The surface that this nanobody covers on the bacterial damage-inducible protein DinB is built mainly from helices and the loops around them. The helices present histidines among aromatic and aliphatic side chains, while the loops and short stretches of strand add further hydrophobic, polar and charged groups. The starting binder meets this surface with all three complementarity-determining regions (CDRs) and part of its framework.

Target sequence: MLDNQRFLLLAEYNQWMNSNIYQVCSNLSEYELKLDRKAFFSSIFLTLNHIMYGDLAFLSRFTGDPEEVPELGEELAPTFSTLKSRREMLDLRIIDWTKSLQSDWLAVTQTYQSKVDGKFRTVPRWVLVTHMFNHQTHHRGQVTTMLAQLGMDFGSTDIPFMPQFLVG

Starting nanobody: EVQLVESGGGLVQAGGSLRLSCAASGFPVSLFLVTWYRQAPGKEREWVAAIFGKRLTVYADSVKGRFTISRDNSKNTVYLQMNSLKPEDTAVYYCNVKIDDLFLGELSYWGQGTQVTVSS

Predicted starting complex, target first:
């Protein structure tokens, strides 16, 4: 099914972009990473932690009890070095997970209760998987905005620029 | 309804301590980024400290080592313990929550603020 190939592509794009962005961020001090830059999550560091939190929350819902949001303390990283290491391992986990996705599983609707408003939503799993990658890309856009304002070059964000599509 | 109510401000001499409280309703503080900001007269609002998840705390350099952010989940309240206060800490202190439940978008809520005045 093309849907499995598309999600695998998005997982590989996610890994490629994270690798590029985190490499650029490694040139910033802890002070610069944690400095409030008036972004929605304030800083580069807090935005990157939120992206990782989101991935863990989605994966918990897909592979465990969909009504449970995982405990954040053990998965959040207090330093950039730890955050980078955990991001790398999580990206590998997401890629492996997307290889296991089945069309029948993706077509099933899943009910979720918001912890904010208490209301129930029912959506197909393929919509939720789509949103996991959309959420990553949205918040990475906030990070690349902050990096661009610092004059830092993170390369292309275009999917066709991924190394696997280079000829020669 | 999401609401944040700050308290614990007041007048204190330099070197003194205060504990600010941010009581939350309509959402659990343990799940979202809660941030203290401050604004001195005629100045832009300044980020002070944030707590996210169980143990992730981040501080502005100007307050590191003097201020501690924490939370009490049973009271749904976030605290800012302020020690070794300086006159330059004088400001209205606001708490803020960023709510992103991954399906409803990104929402930001502010409290009304509490005044802290540090006399020299």
């Amino acid at each position: 099914m093309l849907d499995n190939q598309r999600f695998l592509l998005l997982a590989e794009y996610n890994q490629w972009m994270n690798s590029n962005i985190y490499q650029v961020c490694s040139n910033l001090s802890e002070y610069e990473l944690k400095l409030d830059r008036k972004a929605f999550f304030s800083s580069i560091f807090l935005t990157l932690n939120h992206i990782m939190y989101g991935d863990l929350a989605f994966l918990s819902r897909f592979t465990g009890d969909p009504e449970e949001v995982p405990e954040l303390g053990e998965e959040l990283a207090p330093t950039f070095s730890t955050l980078k290491s955990r991001r790398e391992m999580l990206d590998l986990r997401i890629i492996d997970w997307t290889k296991s996705l089945q069309s029948d599983w993706l077509a099933v609707t899943q009910t979720y209760q918001s912890k904010v408003d208490g209301k129930f939503r029912t959506v197909p799993r393929w919509v939720l998987v789509t949103h996991m990658f959309n959420h990553q890309t949205h918040h990475r856009g906030q990070v690349t905005t902050m990096l661009a304002q610092l004059g830092m070059d993170f390369g292309s964000t275009d999917i066709p620029f991924m190394p696997q599509f280079l000829v020669g | 309804e999401v609401q944040l109510v700050e308290s614990g401000g007041g007048l204190v001499q330099a070197g003194g301590s205060l504990r600010l409280s941010c009581a939350a309703s309509g959402f659990p503080v343990s799940l979202f980024l809660v941030t203290w900001y401050r604004q001195a007269p005629g100045k832009e609002r300044e980020w002070v400290a944030a707590i996210f998840g169980k143990r992730l705390t981040v501080y502005a350099d100007s307050v590191k080592g003097r201020f501690t952010i924490s939370r009490d989940n049973s009271k749904n309240t976030v605290y800012l313990q302020m020690n070794s206060l300086k006159p330059e800490d004088t400001a209205v202190y606001y708490c803020n929550v960023k709510i992103d439940d991954l399906f409803l978008g990104e929402l930001s809520y502010w409290g009304q603020g509490t005044q802290v005045t540090v006399s020299s």

Every structure and every verdict on binding here comes from computation, not measurement. Each design adds a mutation to the current lead, which at first is the starting nanobody. Residues are numbered sequentially along each chain rather than by an antibody scheme.

## Design 1: p.Ser108Tyr

Binder Ser108, in CDR3, only grazes target Phe40. Modeling suggests that, upon p.Ser108Tyr, the binder loses affinity for the target. The variant has no reliable pose, so its contacts are unknown. A ring might in principle stack against the target phenylalanine, but there may be too little room for one here. Serine stays.

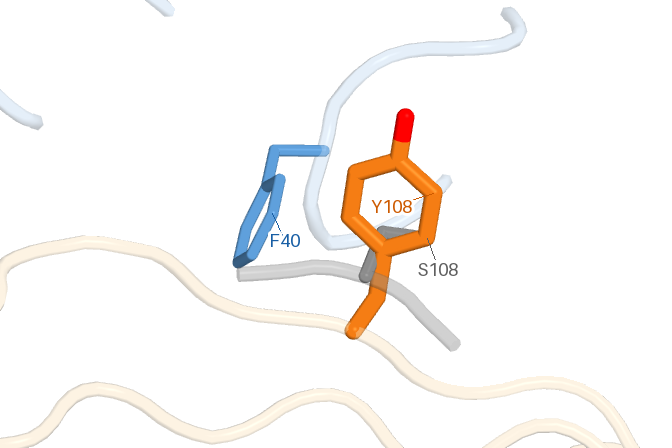
The site of p.Ser108Tyr, with the old side chain in gray, the new one in orange and target Phe40 in blue. In every panel, a dashed line is a polar contact in that particular model; the text goes by what most predictions agree on, which may be fewer bonds.

## Design 2: p.Phe52Ile

In CDR2, binder Phe52 lies against target Asn49, His50, Tyr53, Leu72 and Leu76. With p.Phe52Ile in place, binding is expected to decrease relative to the current lead. The new complex cannot be placed with confidence. Isoleucine is still hydrophobic, but it is shorter and branched near the backbone, so it probably cannot cover the surface that a flat ring spans. The mutation is dropped.

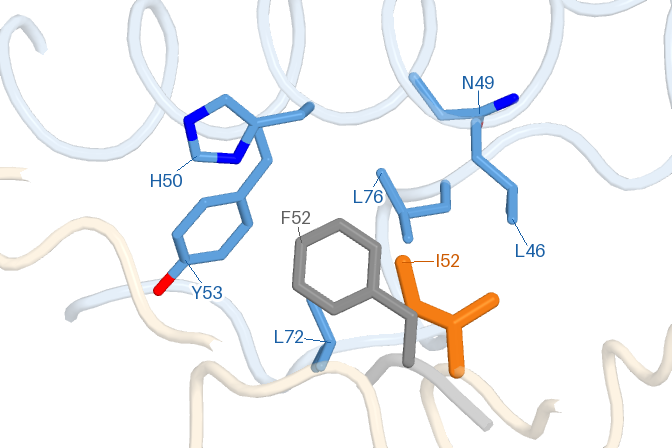
The p.Phe52Ile mutation among target Leu46, Asn49, His50, Tyr53, Leu72 and Leu76.

## Design 3: p.Leu107Pro

Leu107 of the binder's CDR3 makes only marginal contact with target Phe40. Relative to the current lead, p.Leu107Pro is predicted to bind far worse, and no dependable structure emerges. So slight a contact hardly accounts for so large a loss. More likely, proline, which restricts backbone rotation and lacks an amide hydrogen, disturbs the shape of the loop. Leucine is retained.

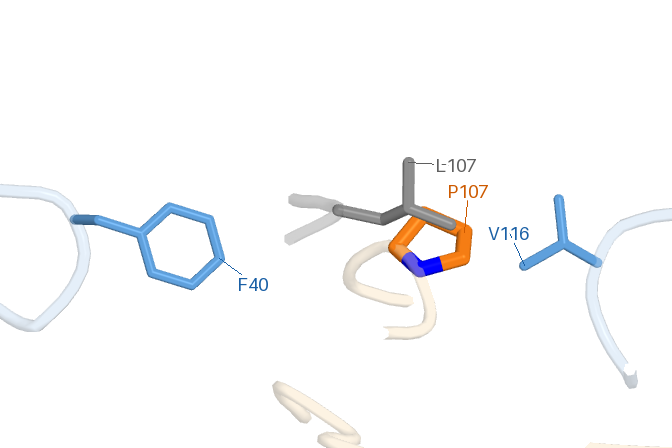
The p.Leu107Pro mutation with target Phe40 and Val116.

## Design 4: p.Gly53Leu

Binder Gly53, in CDR2, lies just within reach of target Leu72 and Leu76. Modeling suggests that the binder keeps about the same affinity upon p.Gly53Leu. The new leucine rests against target Tyr53 and Leu76, but binder Phe52 and Leu56 lose their hold on that same Leu76. Farther away, binder Leu104 exchanges target Arg121 for Val116. The added bulk seems to redistribute packing without adding to it, and the lead is unchanged.

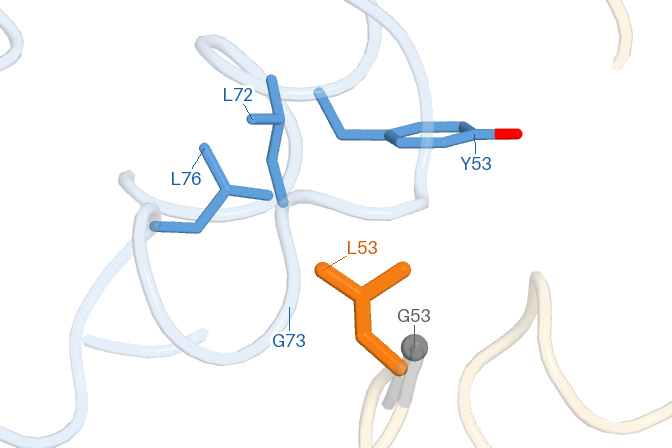
The p.Gly53Leu mutation beside target Tyr53, Leu72, Gly73 and Leu76.

## Design 5: p.Asp101Asn

Binder Asp101, in CDR3, forms hydrogen bonds with target Tyr112 and Ser114 and touches Val116. Once p.Asp101Asn is introduced, binding is expected to fall far below that of the current lead. The variant's pose is uncertain. Asparagine has nearly the shape of aspartate but lacks its charge and replaces an acceptor oxygen with a donor group, which suggests that the carboxylate itself matters. Aspartate stays.

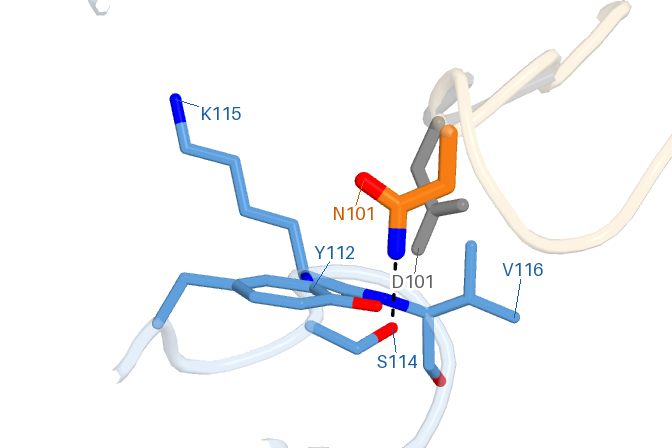
The p.Asp101Asn mutation with target Tyr112, Ser114, Lys115 and Val116.

## Design 6: p.Arg55Leu

Arg55 of the binder's CDR2 skims target Gly73 and Glu74. Relative to the current lead, p.Arg55Leu is predicted to bind about equally well. Leucine keeps only a faint contact with target Gly73. Elsewhere, binder Leu56 parts from target Leu76, and binder Asp101 loses its hydrogen bond to target Tyr112. The arginine apparently gains little from the nearby acid, as is common for loosely paired charges. The mutation is not carried forward.

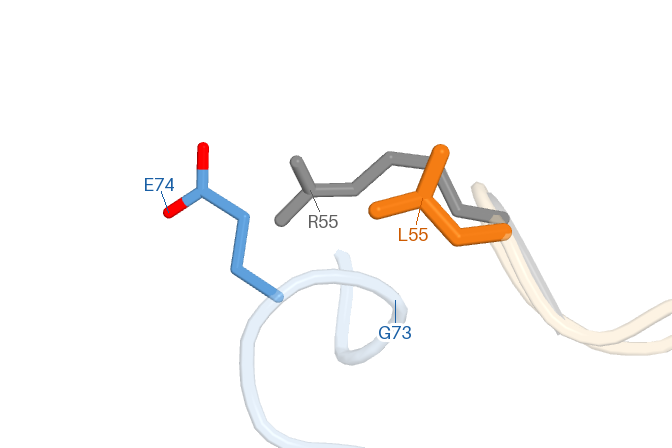
The p.Arg55Leu mutation near target Gly73 and Glu74.

## Design 7: p.Leu56Phe

Binder Leu56, also in CDR2, nestles against target Phe45, Asn49 and Leu76. Modeling suggests that, upon p.Leu56Phe, the binder loses much of its affinity. No trustworthy pose shows where the ring would go. The patch is largely hydrophobic, so the difficulty is probably one of shape, with a rigid, longer side chain crowding a space that suits leucine. The lead keeps Leu56.

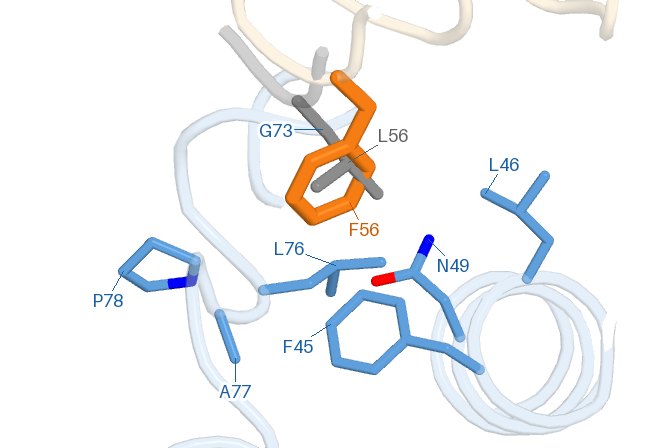
The p.Leu56Phe mutation amid target residues including Phe45, Leu46, Asn49, Leu76 and Pro78.

## Design 8: p.Phe52Tyr

This mutation adds a hydroxyl to binder Phe52, the CDR2 ring that contacts target Asn49, His50, Tyr53, Leu72 and Leu76. For the p.Phe52Tyr variant, binding is expected to increase relative to the current lead. Tyr52 forms a hydrogen bond with target His50 and packs against Phe41, Leu46, His50 and Leu72.

The wider interface also adjusts. Binder Pro28 reaches target Lys115 and Val116, and binder Val29 reaches Val116 too. The hydrogen bond from binder Trp47 to target Ser42 is lost, as are the contacts of binder Val58 with target Leu46 and binder Lys98 with target Phe41. Tyrosine plausibly helps because it keeps the ring that isoleucine lacks while offering the histidine a polar partner. This design becomes the current lead.

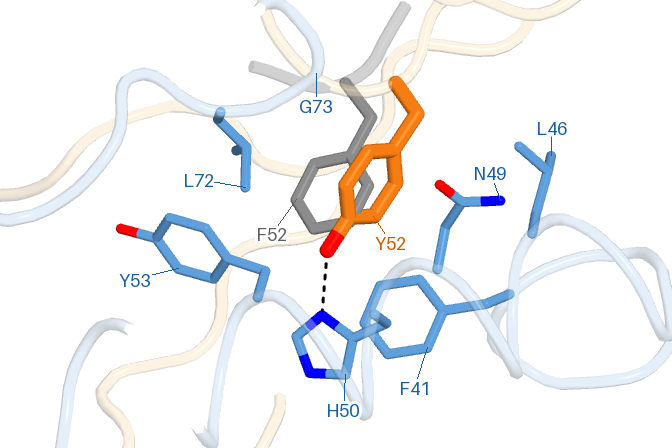
The p.Phe52Tyr mutation with target residues including Phe41, Leu46, His50, Tyr53 and Leu72.

## Design 9: p.Asp101Leu

In the new lead, binder Asp101 of CDR3 makes a hydrogen bond to target Ser114 and lies against Val116. Relative to that lead, p.Asp101Leu is predicted to bind far worse. Its contacts cannot be assigned reliably. Leucine could suit the neighboring valine, but its side chain cannot form hydrogen bonds. Together with the asparagine result, this points to a need for the charged acceptor group, and aspartate is kept.

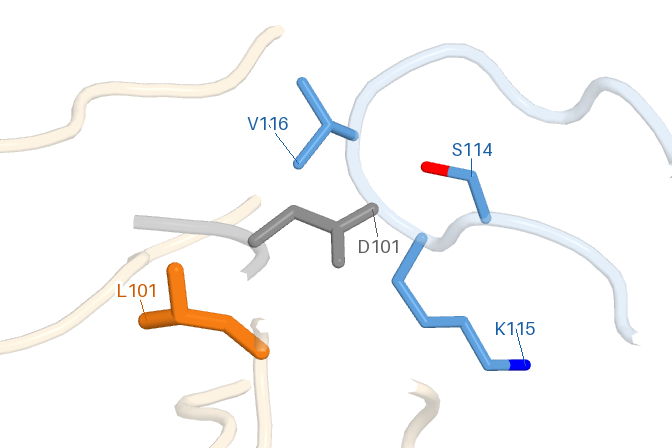
The p.Asp101Leu mutation with target Ser114, Lys115 and Val116.

## Design 10: p.Phe32Tyr

Binder Phe32, in CDR1, contacts target Phe41, His50, Tyr53 and Leu72 in the current lead. Modeling suggests that, upon p.Phe32Tyr, the binder gains a great deal of affinity. Yet Tyr32 makes no persistent contact with the target. Instead, binder Leu31 meets target Glu71, binder Leu33 packs against target Leu46, and binder Trp47 recovers its hydrogen bond to target Ser42. Binder Pro28 and Val29 give up their recently acquired contacts.

These changes do not readily explain the size of the gain. The hydroxyl may act indirectly, by favoring a different seating of CDR1. The design becomes the current lead, carrying both Tyr32 and Tyr52.

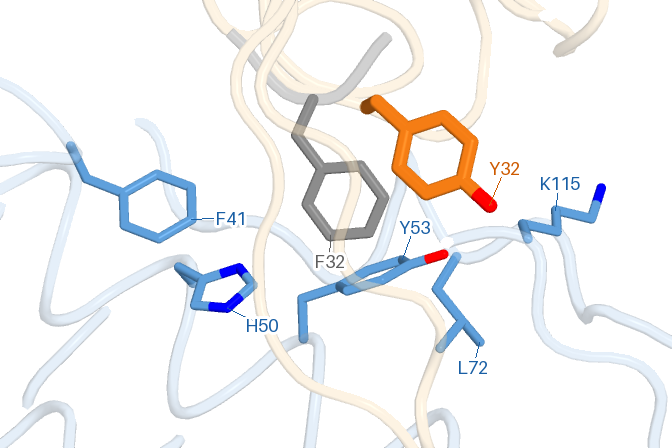
The p.Phe32Tyr mutation with target Phe41, His50, Tyr53, Leu72 and Lys115.

## Design 11: p.Leu56Tyr

Binder Leu56 of CDR2 now sits against target Phe45, Asn49, Leu76 and Pro78. Once p.Leu56Tyr is introduced, binding is expected to drop steeply relative to the current lead. The variant finds no well-defined pose. Since tyrosine and phenylalanine fare alike here, the bulky ring they share is a likelier cause than the hydroxyl. Leucine again stays.

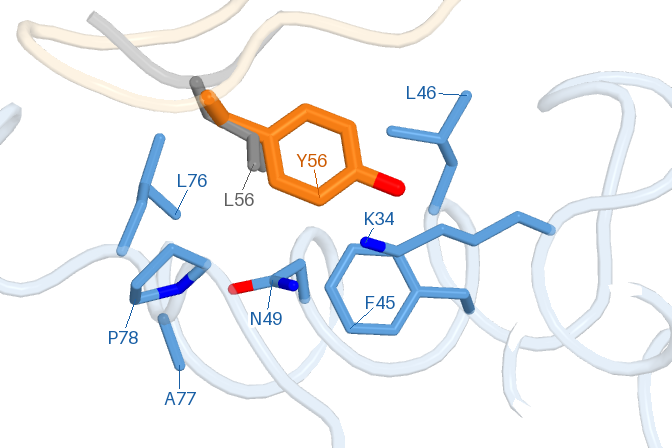
The p.Leu56Tyr variant laid onto the earlier design's pose, with target residues including Phe45, Asn49, Leu76 and Pro78.

## Design 12: p.Leu102Tyr

In CDR3, binder Leu102 touches target Ala57, Phe58 and Arg61, and its backbone forms a hydrogen bond with target His131. Relative to the current lead, p.Leu102Tyr is predicted to bind better. Tyr102 makes a hydrogen bond to target Arg61 and lies against both Arg61 and Tyr112. Meanwhile, binder Phe103 loses contact with target Tyr112, and binder Leu31 with target Glu71. Tyrosine probably suits this spot because an arginine offers both a surface for the ring and donors for the hydroxyl. The mutation joins the current lead.

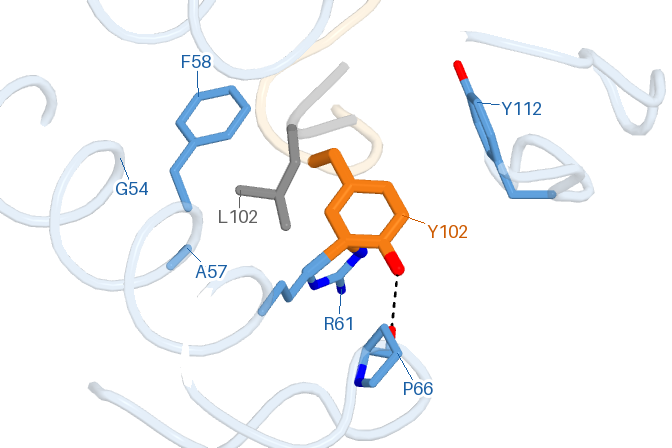
The p.Leu102Tyr mutation with target residues including Ala57, Phe58, Arg61 and Tyr112.

## Design 13: p.Phe103Met

Binder Phe103, in CDR3, is surrounded by target His50, Tyr53, Gly54, Ala57, Phe58 and His135, with a backbone hydrogen bond to His131. Modeling suggests that, upon p.Phe103Met, the binder roughly retains its affinity. Methionine nevertheless holds no stable contact with the target, and binder Tyr102 separates from target Tyr112. The contacts leave this tolerance unexplained, a reminder that a well-packed residue in a model need not be indispensable. The lead keeps phenylalanine.

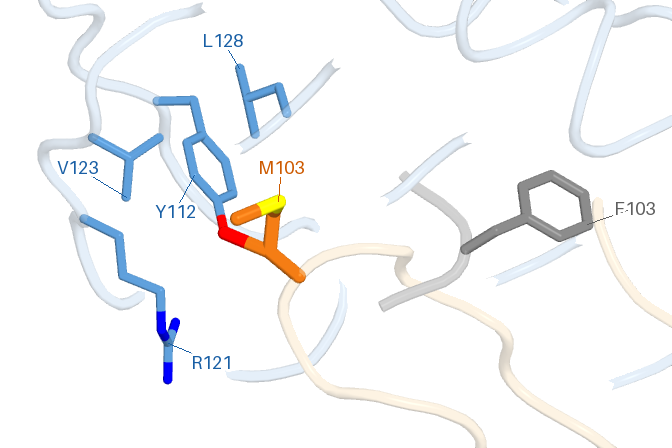
The p.Phe103Met mutation, with the old binder laid onto the new pose beside target Tyr112, Arg121, Val123 and Leu128.

## Design 14: p.Leu33Ser

Binder Leu33, in CDR1, rests on target Phe41 and Leu46. With p.Leu33Ser in place, binding is expected to decrease sharply relative to the current lead. No reliable complex is available to inspect. A small polar serine would presumably leave these hydrophobic target residues poorly covered, and the mutation is discarded.

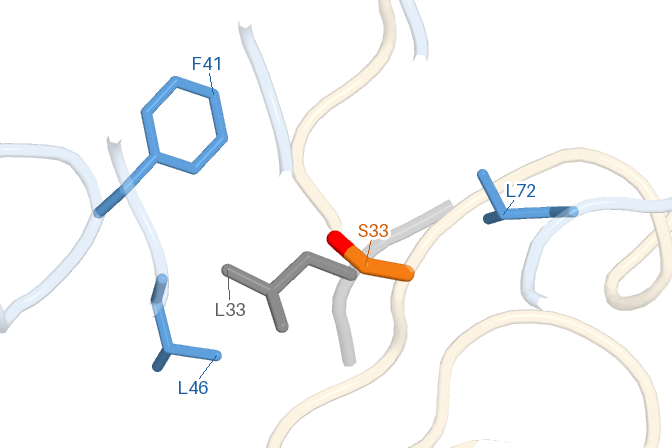
The p.Leu33Ser mutation with target Phe41, Leu46 and Leu72.

## Design 15: p.Leu31Asn

Binder Leu31, in CDR1, engages target Tyr53 through a backbone hydrogen bond. Relative to the current lead, p.Leu31Asn is predicted to bind about the same. Asn31 preserves that bond, although binder Tyr102 loses its packing against target Tyr112. An interaction made by the main chain probably asks little of the side chain. The lead remains as it is.

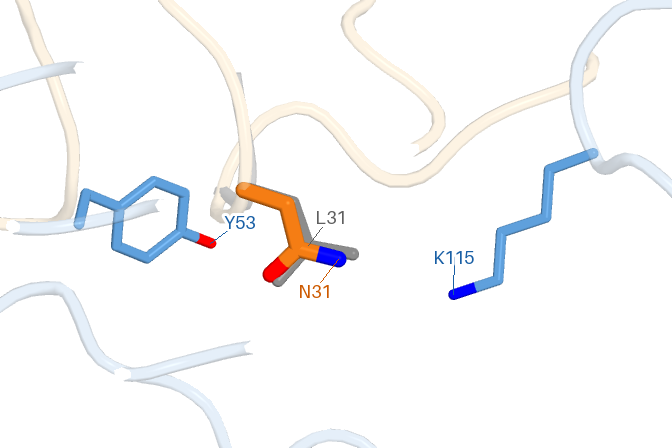
The p.Leu31Asn mutation with target Tyr53 and Lys115.

## The resulting binder

The best design overall is design 12, which combines p.Phe32Tyr, p.Phe52Tyr and p.Leu102Tyr. It is predicted to bind far better than the starting nanobody, and its interface is modeled with confidence.

Final sequence: EVQLVESGGGLVQAGGSLRLSCAASGFPVSLYLVTWYRQAPGKEREWVAAIYGKRLTVYADSVKGRFTISRDNSKNTVYLQMNSLKPEDTAVYYCNVKIDDYFLGELSYWGQGTQVTVSS

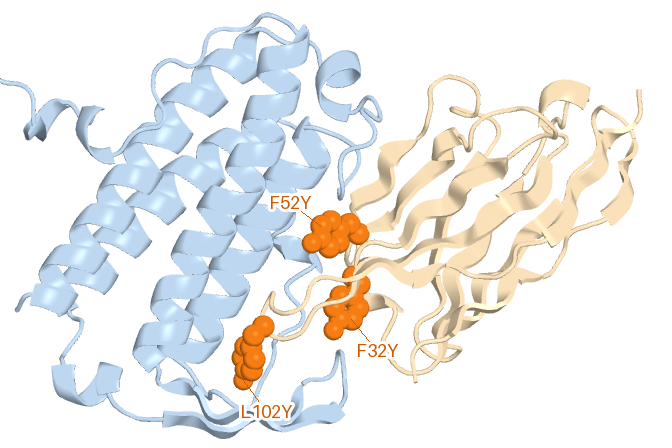
The whole final complex, with the target in pale blue, the binder in pale orange and the side chains that differ from the start as orange spheres.

## What DinB wants from a binder

The predictions favor leucine at binder positions 33 and 56, the first covering target Phe41 and Leu46 and the second fitting against target Phe45, Asn49 and Leu76. They favor tyrosine where a ring can pack and also form a hydrogen bond, at binder position 52 with target His50 and at position 102 with target Arg61. Tyrosine is strongly preferred to phenylalanine at binder position 32 as well, apparently for an indirect reason. At binder position 101 they favor aspartate, which in the final model forms a hydrogen bond with the backbone of target Lys115.

The final interface also includes framework contacts from binder Trp47, Val58 and Asp61, a salt bridge from binder Lys54 to target Glu74, and a hydrogen bond from binder Glu106 to target His139, although no mutation tests their importance. Binder positions 31, 53, 55 and 103 each tolerate the substitution tried, without predicted benefit.

The binder changes that the predictions disfavor most are an aromatic ring at position 56, a neutral replacement for Asp101, a small polar residue at 33 and proline at 107. Isoleucine at 52 and tyrosine at 108 carry smaller but clear predicted costs.